The target is a porin from Sinorhizobium.

Target sequence: MRLPGRWDATAGAEISMRAAPSGKLDPPDAPFRLWGLLSRKRGHPAAARSTQINMDFNALSGVGNIGLGTARTWIVTPALDAEVRRNLSLQCNAYENHCRGPSLTQSARVIAPATRTSVVVHSHISDDGLSGLSRIGVEQKVGNLQFGAAVVDPLLAPRSVFDVRYSLRW

Starting minibinder: DEDKLIKLLEDIFGVNKNQLESIYKFAKKKVEELEKLDDKEKEKEPEVTLEFIIESDDDDSSSTIRVIISKGNIAFIYTFHIEN

Every structure and binding outcome described here comes from computation rather than experiment.

## Mutant 1

The binder bearing V48Q/E55K/A75G was predicted to engage the target far less tightly than the starting design, which remained the current lead. In that design, binder V48 rested against target W170, binder E55 formed a salt bridge with target R159, and binder A75 touched target W35. The mutant could not be placed reliably, so its contacts were unknown. Charge reversal or a flexible glycine in a pairing strand may have contributed.

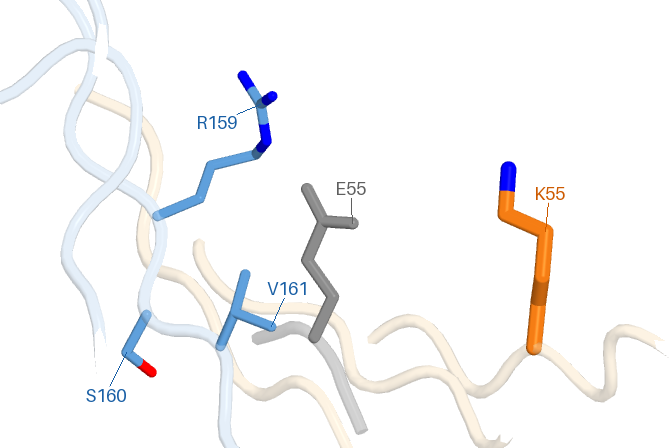
E55K is overlaid on the earlier pose near target R159, S160 and V161, with the old side chain gray, the new one orange and the target blue. The close-ups each come from a single predicted structure, whose polar contacts are dashed; only those that persist from model to model count as bonds in the text.

## Mutant 2

The F13L/I53Y/E83M variant was set against the current lead, and its predicted binding was inferior. Binder L13 lost the phenylalanine's packing against target F162 and V164, and binder M83 lost the salt bridge to target R18. New packing of binder Y53 against target V161 and D163 apparently did not compensate.

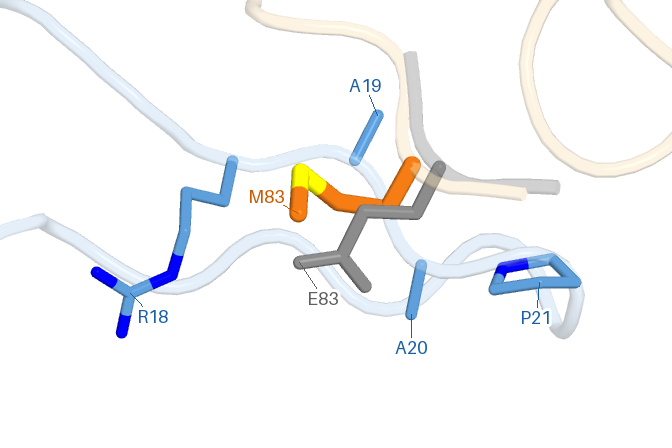
E83M is shown beside target R18, A19, A20 and P21.

## Mutant 3

Against the target, I23L/A75I/E83M was predicted to perform on par with the current lead. Binder position 23 still only grazed target L25, while binder I75 added contact with target T10. The salt bridge to target R18 disappeared again without a net penalty, suggesting that F13L or I53Y lay behind the previous decline.

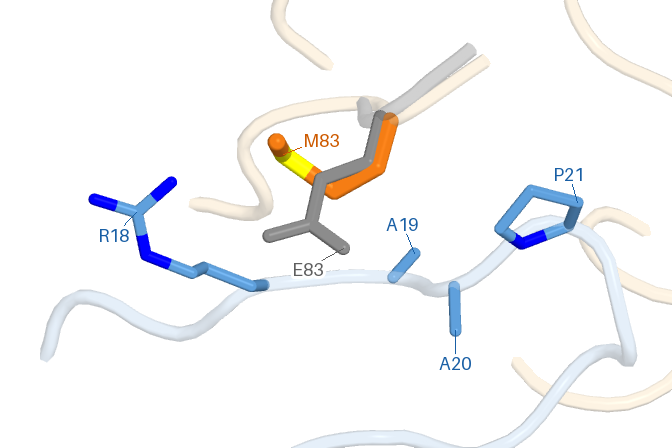
Target R18 through P21 are drawn around E83M.

## Mutant 4

Computed binding for I23L/N73D/H81F was likely equal to that of the current lead. Binder D73 hydrogen-bonded to the backbone of target M1 instead of A9. Binder F81 kept its backbone pairing and added packing against target R18, with no evident net benefit.

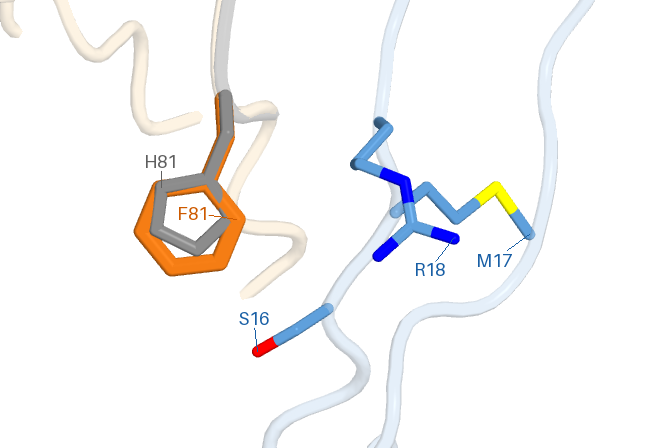
H81F is shown with target S16, M17 and R18.

## Mutant 5

Once S56K/H81F was introduced, the design became a tighter binder in the prediction and was carried forward as the current lead. The backbone partner of binder position 56 changed from target S160 to F162, and that of binder V48 from target L168 to W170. The binder's first strand had thus slipped two residues along the target, a shift that keeps side chains on the same face of a sheet but changes their neighbors.

Binder F81 touched target S16, and binder E35 gained a hydrogen bond to target W170. Because H81F had already appeared in a neutral mutant, S56K and the new register seemed the likelier cause, although neither mutation was tested alone.

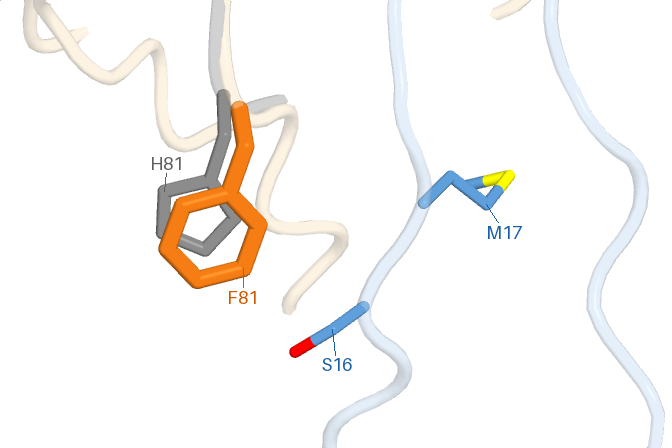
H81F is shown beside target S16 and M17.

## Mutant 6

The binder bearing V48Q/T49S/F76M was expected to engage the target as tightly as the current lead did. Binder Q48 added a hydrogen bond to target W170, while binder S49 and M76 preserved contact with target R169 and A13, respectively. Lost packing elsewhere, including that of binder F52 against target Y166, may have offset the new bond.

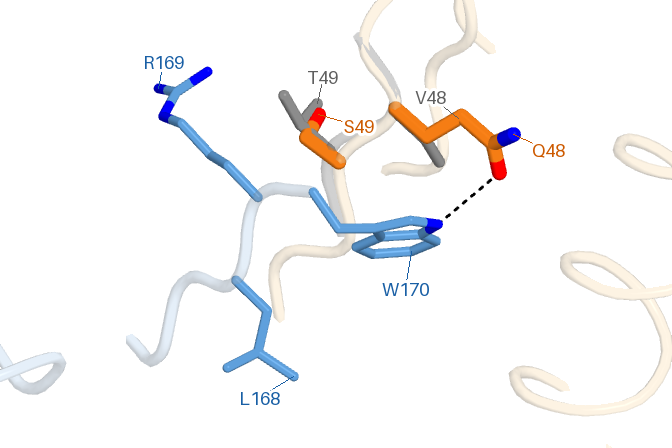
V48Q and T49S are shown with target L168, R169 and W170.

## Mutant 7

When V48Q/D58L was set against the current lead, its modelled binding was indistinguishable. Binder L58 gave up the aspartate's side-chain hydrogen bonds to target S160 and reached target F162, apparently an even exchange of polar for nonpolar contact. Binder Q48 lay against target W170 as valine had.

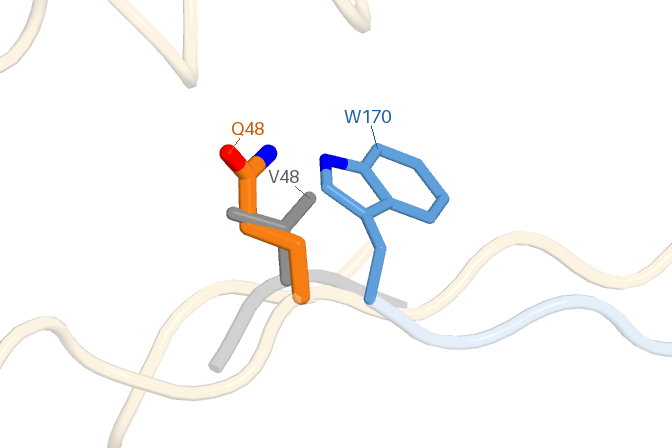
V48Q is shown next to target W170.

## Mutant 8

Against the target, L5F/V48Q/I54A was predicted to perform better than the current lead, which it replaced. In the binder's first helix, L5 had touched target L145, whereas the larger F5 also reached target V164 and Y166, a hydrophobic patch suited to an aromatic ring. Nearby, binder D1 gained contacts with target N144 and L145, and binder E2 with target Y166.

Binder Q48 and A54 retained their backbone bonds to target W170 and V164. The added helix packing plausibly explained the gain, but the smaller alanine might have helped the helix settle, so L5F could not take sole credit.

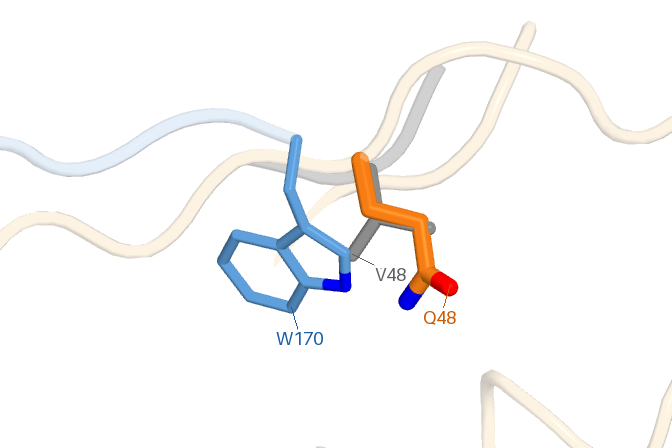
Target W170 is drawn beside V48Q.

## Mutant 9

Computed binding for E55K/Y78F likely matched that of the current lead. In the shifted register, binder E55 lay near the similarly charged target D163. Lysine removed that pairing but approached target R135, perhaps trading one repulsion for another. Binder F78 kept contact with target I15 but not M17.

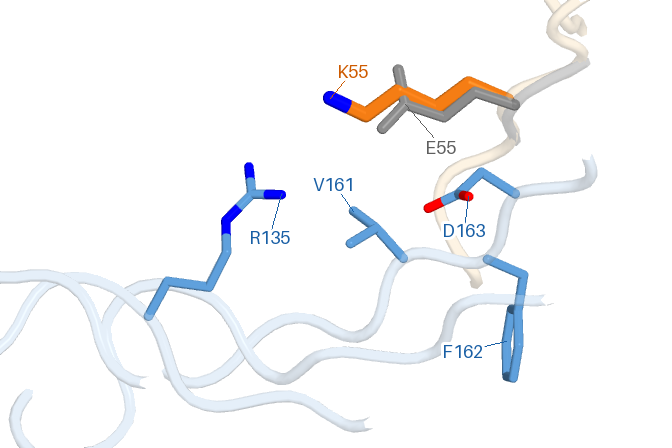
E55K is shown with target R135, V161, F162 and D163.

## Mutant 10

With D1S/F76M introduced, predicted binding became neither tighter nor weaker. Binder S1 lost the hydrogen bond to the backbone of target N144 and most contact with target L145, suggesting that these terminal interactions were dispensable. Binder M76 covered target A13 as phenylalanine had.

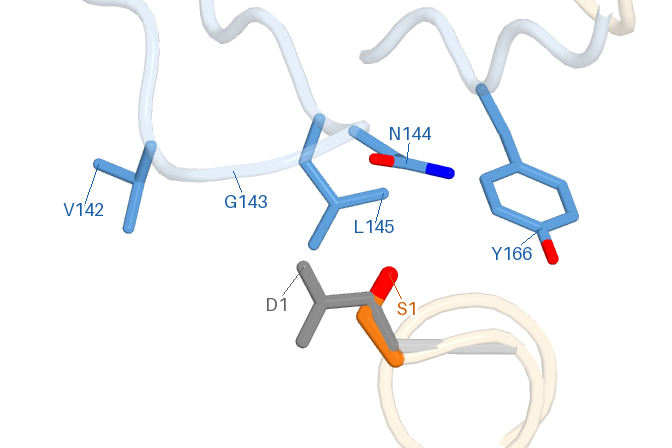
D1S is shown near target N144, L145 and Y166.

## Mutant 11

The binder bearing A75R/F80Y was predicted to engage the target far less tightly than the current lead did. Binder R75 formed a salt bridge with target E14, but left target W35 and moved its backbone pairing from target A11 and A13 to A13 and I15. Binder Y80 lay against target A19, A20 and P21 instead of M17 and L25, and binder F26 also lost target L25. The binder's third strand appeared to have slipped, disrupting a hydrophobic cluster that the salt bridge could not replace. Either mutation could have been responsible.

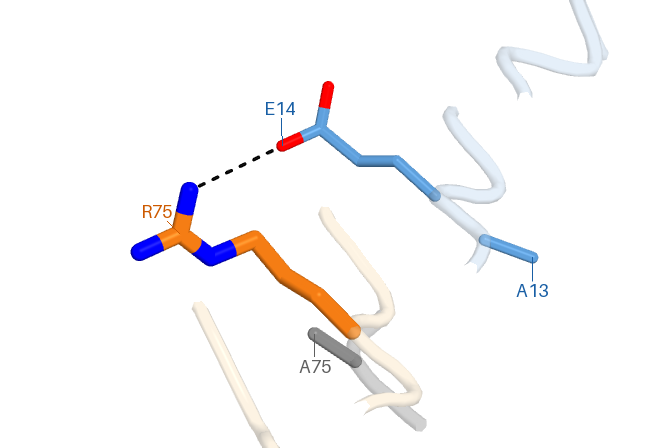
A75R is shown near target A13 and E14, with the old binder overlaid on the new pose.

## Mutant 12

Compared with the current lead, D1S/D59N/Y78F was indistinguishable in predicted binding. Binder S1 again shed the aspartate's contacts, while binder N59 made fuller contact with target R159. Binder F78 touched both target I15 and M17, suggesting little need for the tyrosine hydroxyl.

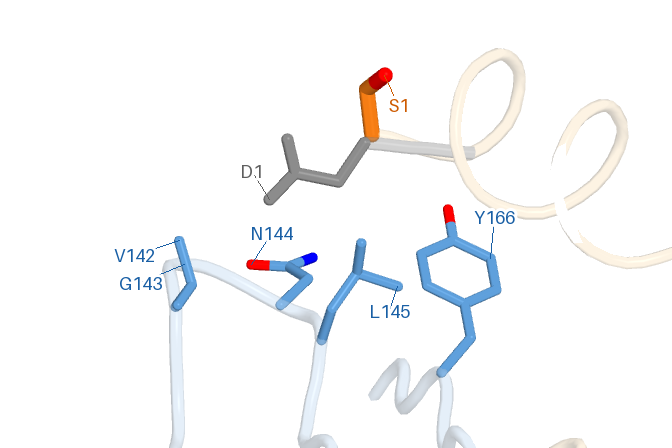
Target V142 through L145 and Y166 are drawn with D1S.

## Mutant 13

The K4I/L8I variant performed on par with the current lead in the prediction. Binder I4 settled against target L145, which lysine had only brushed, and binder I8 reached target V164 as well as F147. Further hydrophobic contact on this patch apparently added little.

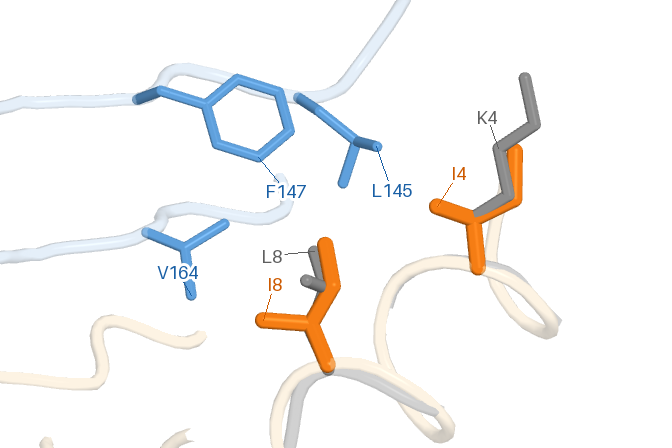
K4I and L8I are shown with target L145, F147 and V164.

## Mutant 14

For E55K/D60S/F76M, computed binding was likely equal to that of the current lead. Binder K55 added packing against target V161 but again lay near the positive target R135. Binder position 60 made no consistent contact before or after, and binder M76 stayed against target A13.

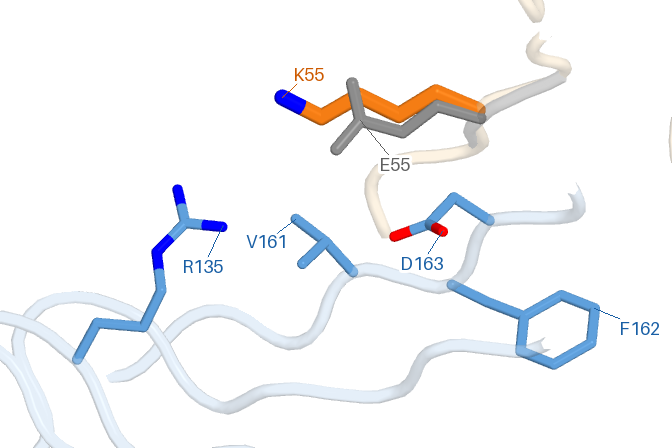
E55K is shown near target R135 and V161 through D163.

## Mutant 15

Once E47Y/A54I/N84M was introduced, the design was predicted to be a weaker binder than the current lead. Binder Y47 still touched target R169 but lost the salt bridge, while position 84 remained peripheral. Binder I54 kept its backbone bond to target V164, yet the contacts that binder D1 and E2 had gained alongside I54A vanished. This suggested that bulk at position 54 altered the seating of the first helix, although the lost salt bridge was another candidate.

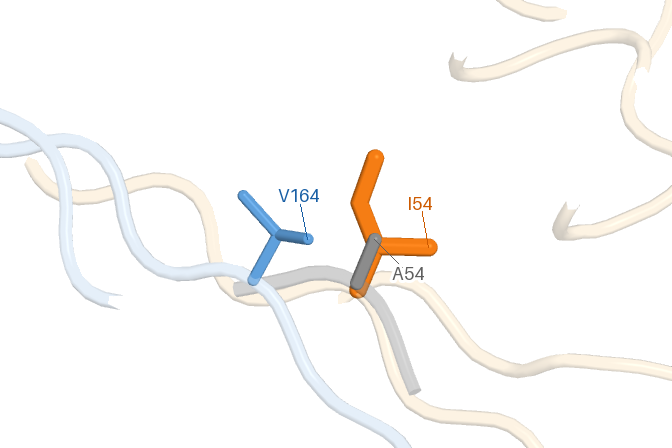
A54I is shown beside target V164.

## Mutant 16

The binder bearing E55K/S70M was expected to hold the target as tightly as the current lead did. Binder K55 again sat near both target D163 and R135, and binder M70 only skimmed target T10, where serine had made no stable contact. A new salt bridge between binder R66 and target E14 brought no apparent advantage.

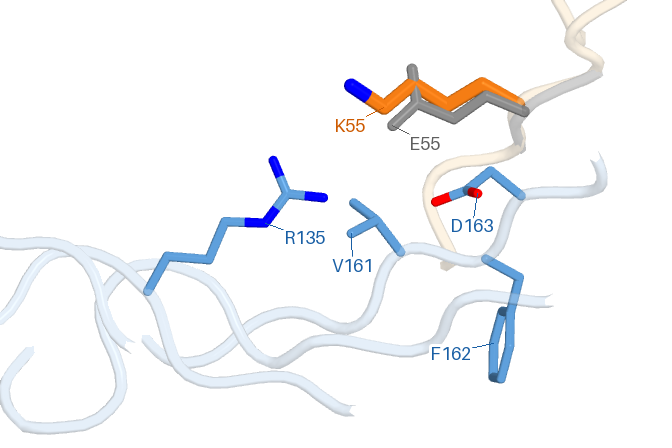
Target R135, V161, F162 and D163 are drawn around E55K.

## Mutant 17

The N16L/F76L/F81W variant was set against the current lead, and its modelled binding was indistinguishable. Binder L16 exchanged a hydrogen bond to the backbone of target P21 for packing, and binder L76 largely withdrew from target A13. Binder W81 preserved the backbone bonds to target M17 and A19.

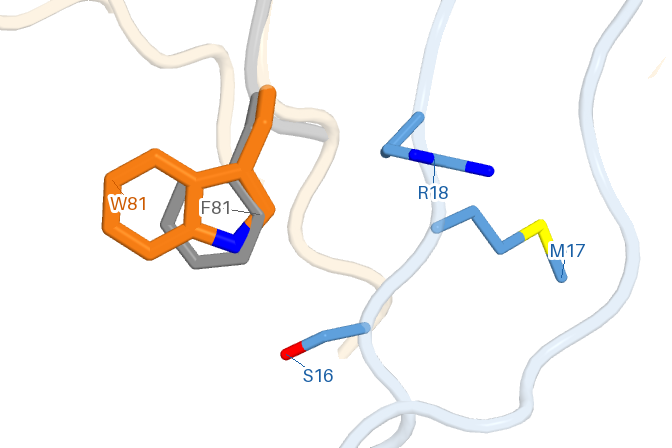
F81W is shown with target S16, M17 and R18.

## Mutant 18

Against the target, E47M/F81M was predicted to perform on par with the current lead. Binder M81 kept the same backbone pairing, which seemed to matter more than the side chain. Binder M47 lost the salt bridge to target R169 at no net cost, making A54I a stronger, though unproven, explanation for mutant 15.

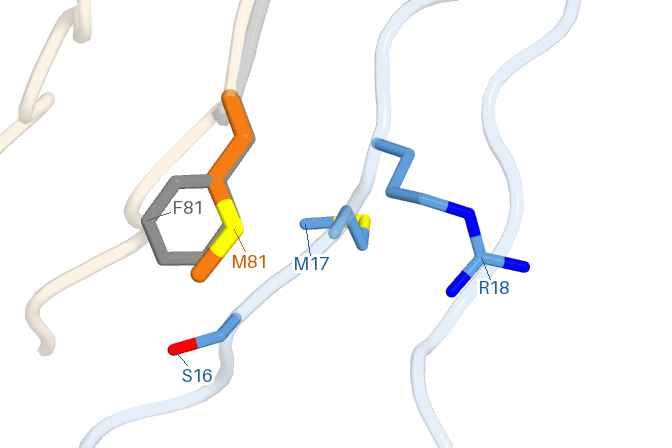
F81M is shown beside target S16, M17 and R18.

## The resulting design

The best design was mutant 8, which carried L5F/V48Q/I54A/S56K/H81F relative to the start and was predicted to bind far better, with a confidently modelled interface.

Final sequence: DEDKFIKLLEDIFGVNKNQLESIYKFAKKKVEELEKLDDKEKEKEPEQTLEFIAEKDDDDSSSTIRVIISKGNIAFIYTFFIEN

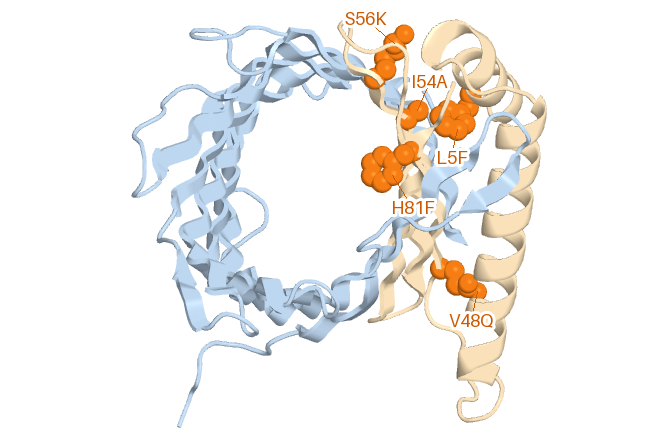
The whole complex is shown with the target pale blue, the binder pale orange and side chains that differ from the start as orange spheres.

The predictions favor a binder that pairs its backbone with two target strands. Binder positions 48 to 58 run along target W170 to S160, preferably with K56 opposite target F162, and binder positions 73 to 83 run along target A11 to A19. Hydrophobic side chains appear to support this framework: binder F5 on target L145, V164 and Y166, binder F13 on target V164, and binder F26 and F80 on target M17 and L25.

Although the mutations were only tested in combination, the predictions favor phenylalanine at binder positions 5, 13 and 80, a small residue at 54, and alanine or isoleucine at 75. Positions 1, 76 and 81 tolerate substitution, and individual salt bridges seem to count for little. The changes to avoid are those that accompanied weaker predicted binding, chiefly shrinking F13, restoring bulk at 54, placing glycine or arginine at 75, and drawing position 80 away from its hydrophobic partners.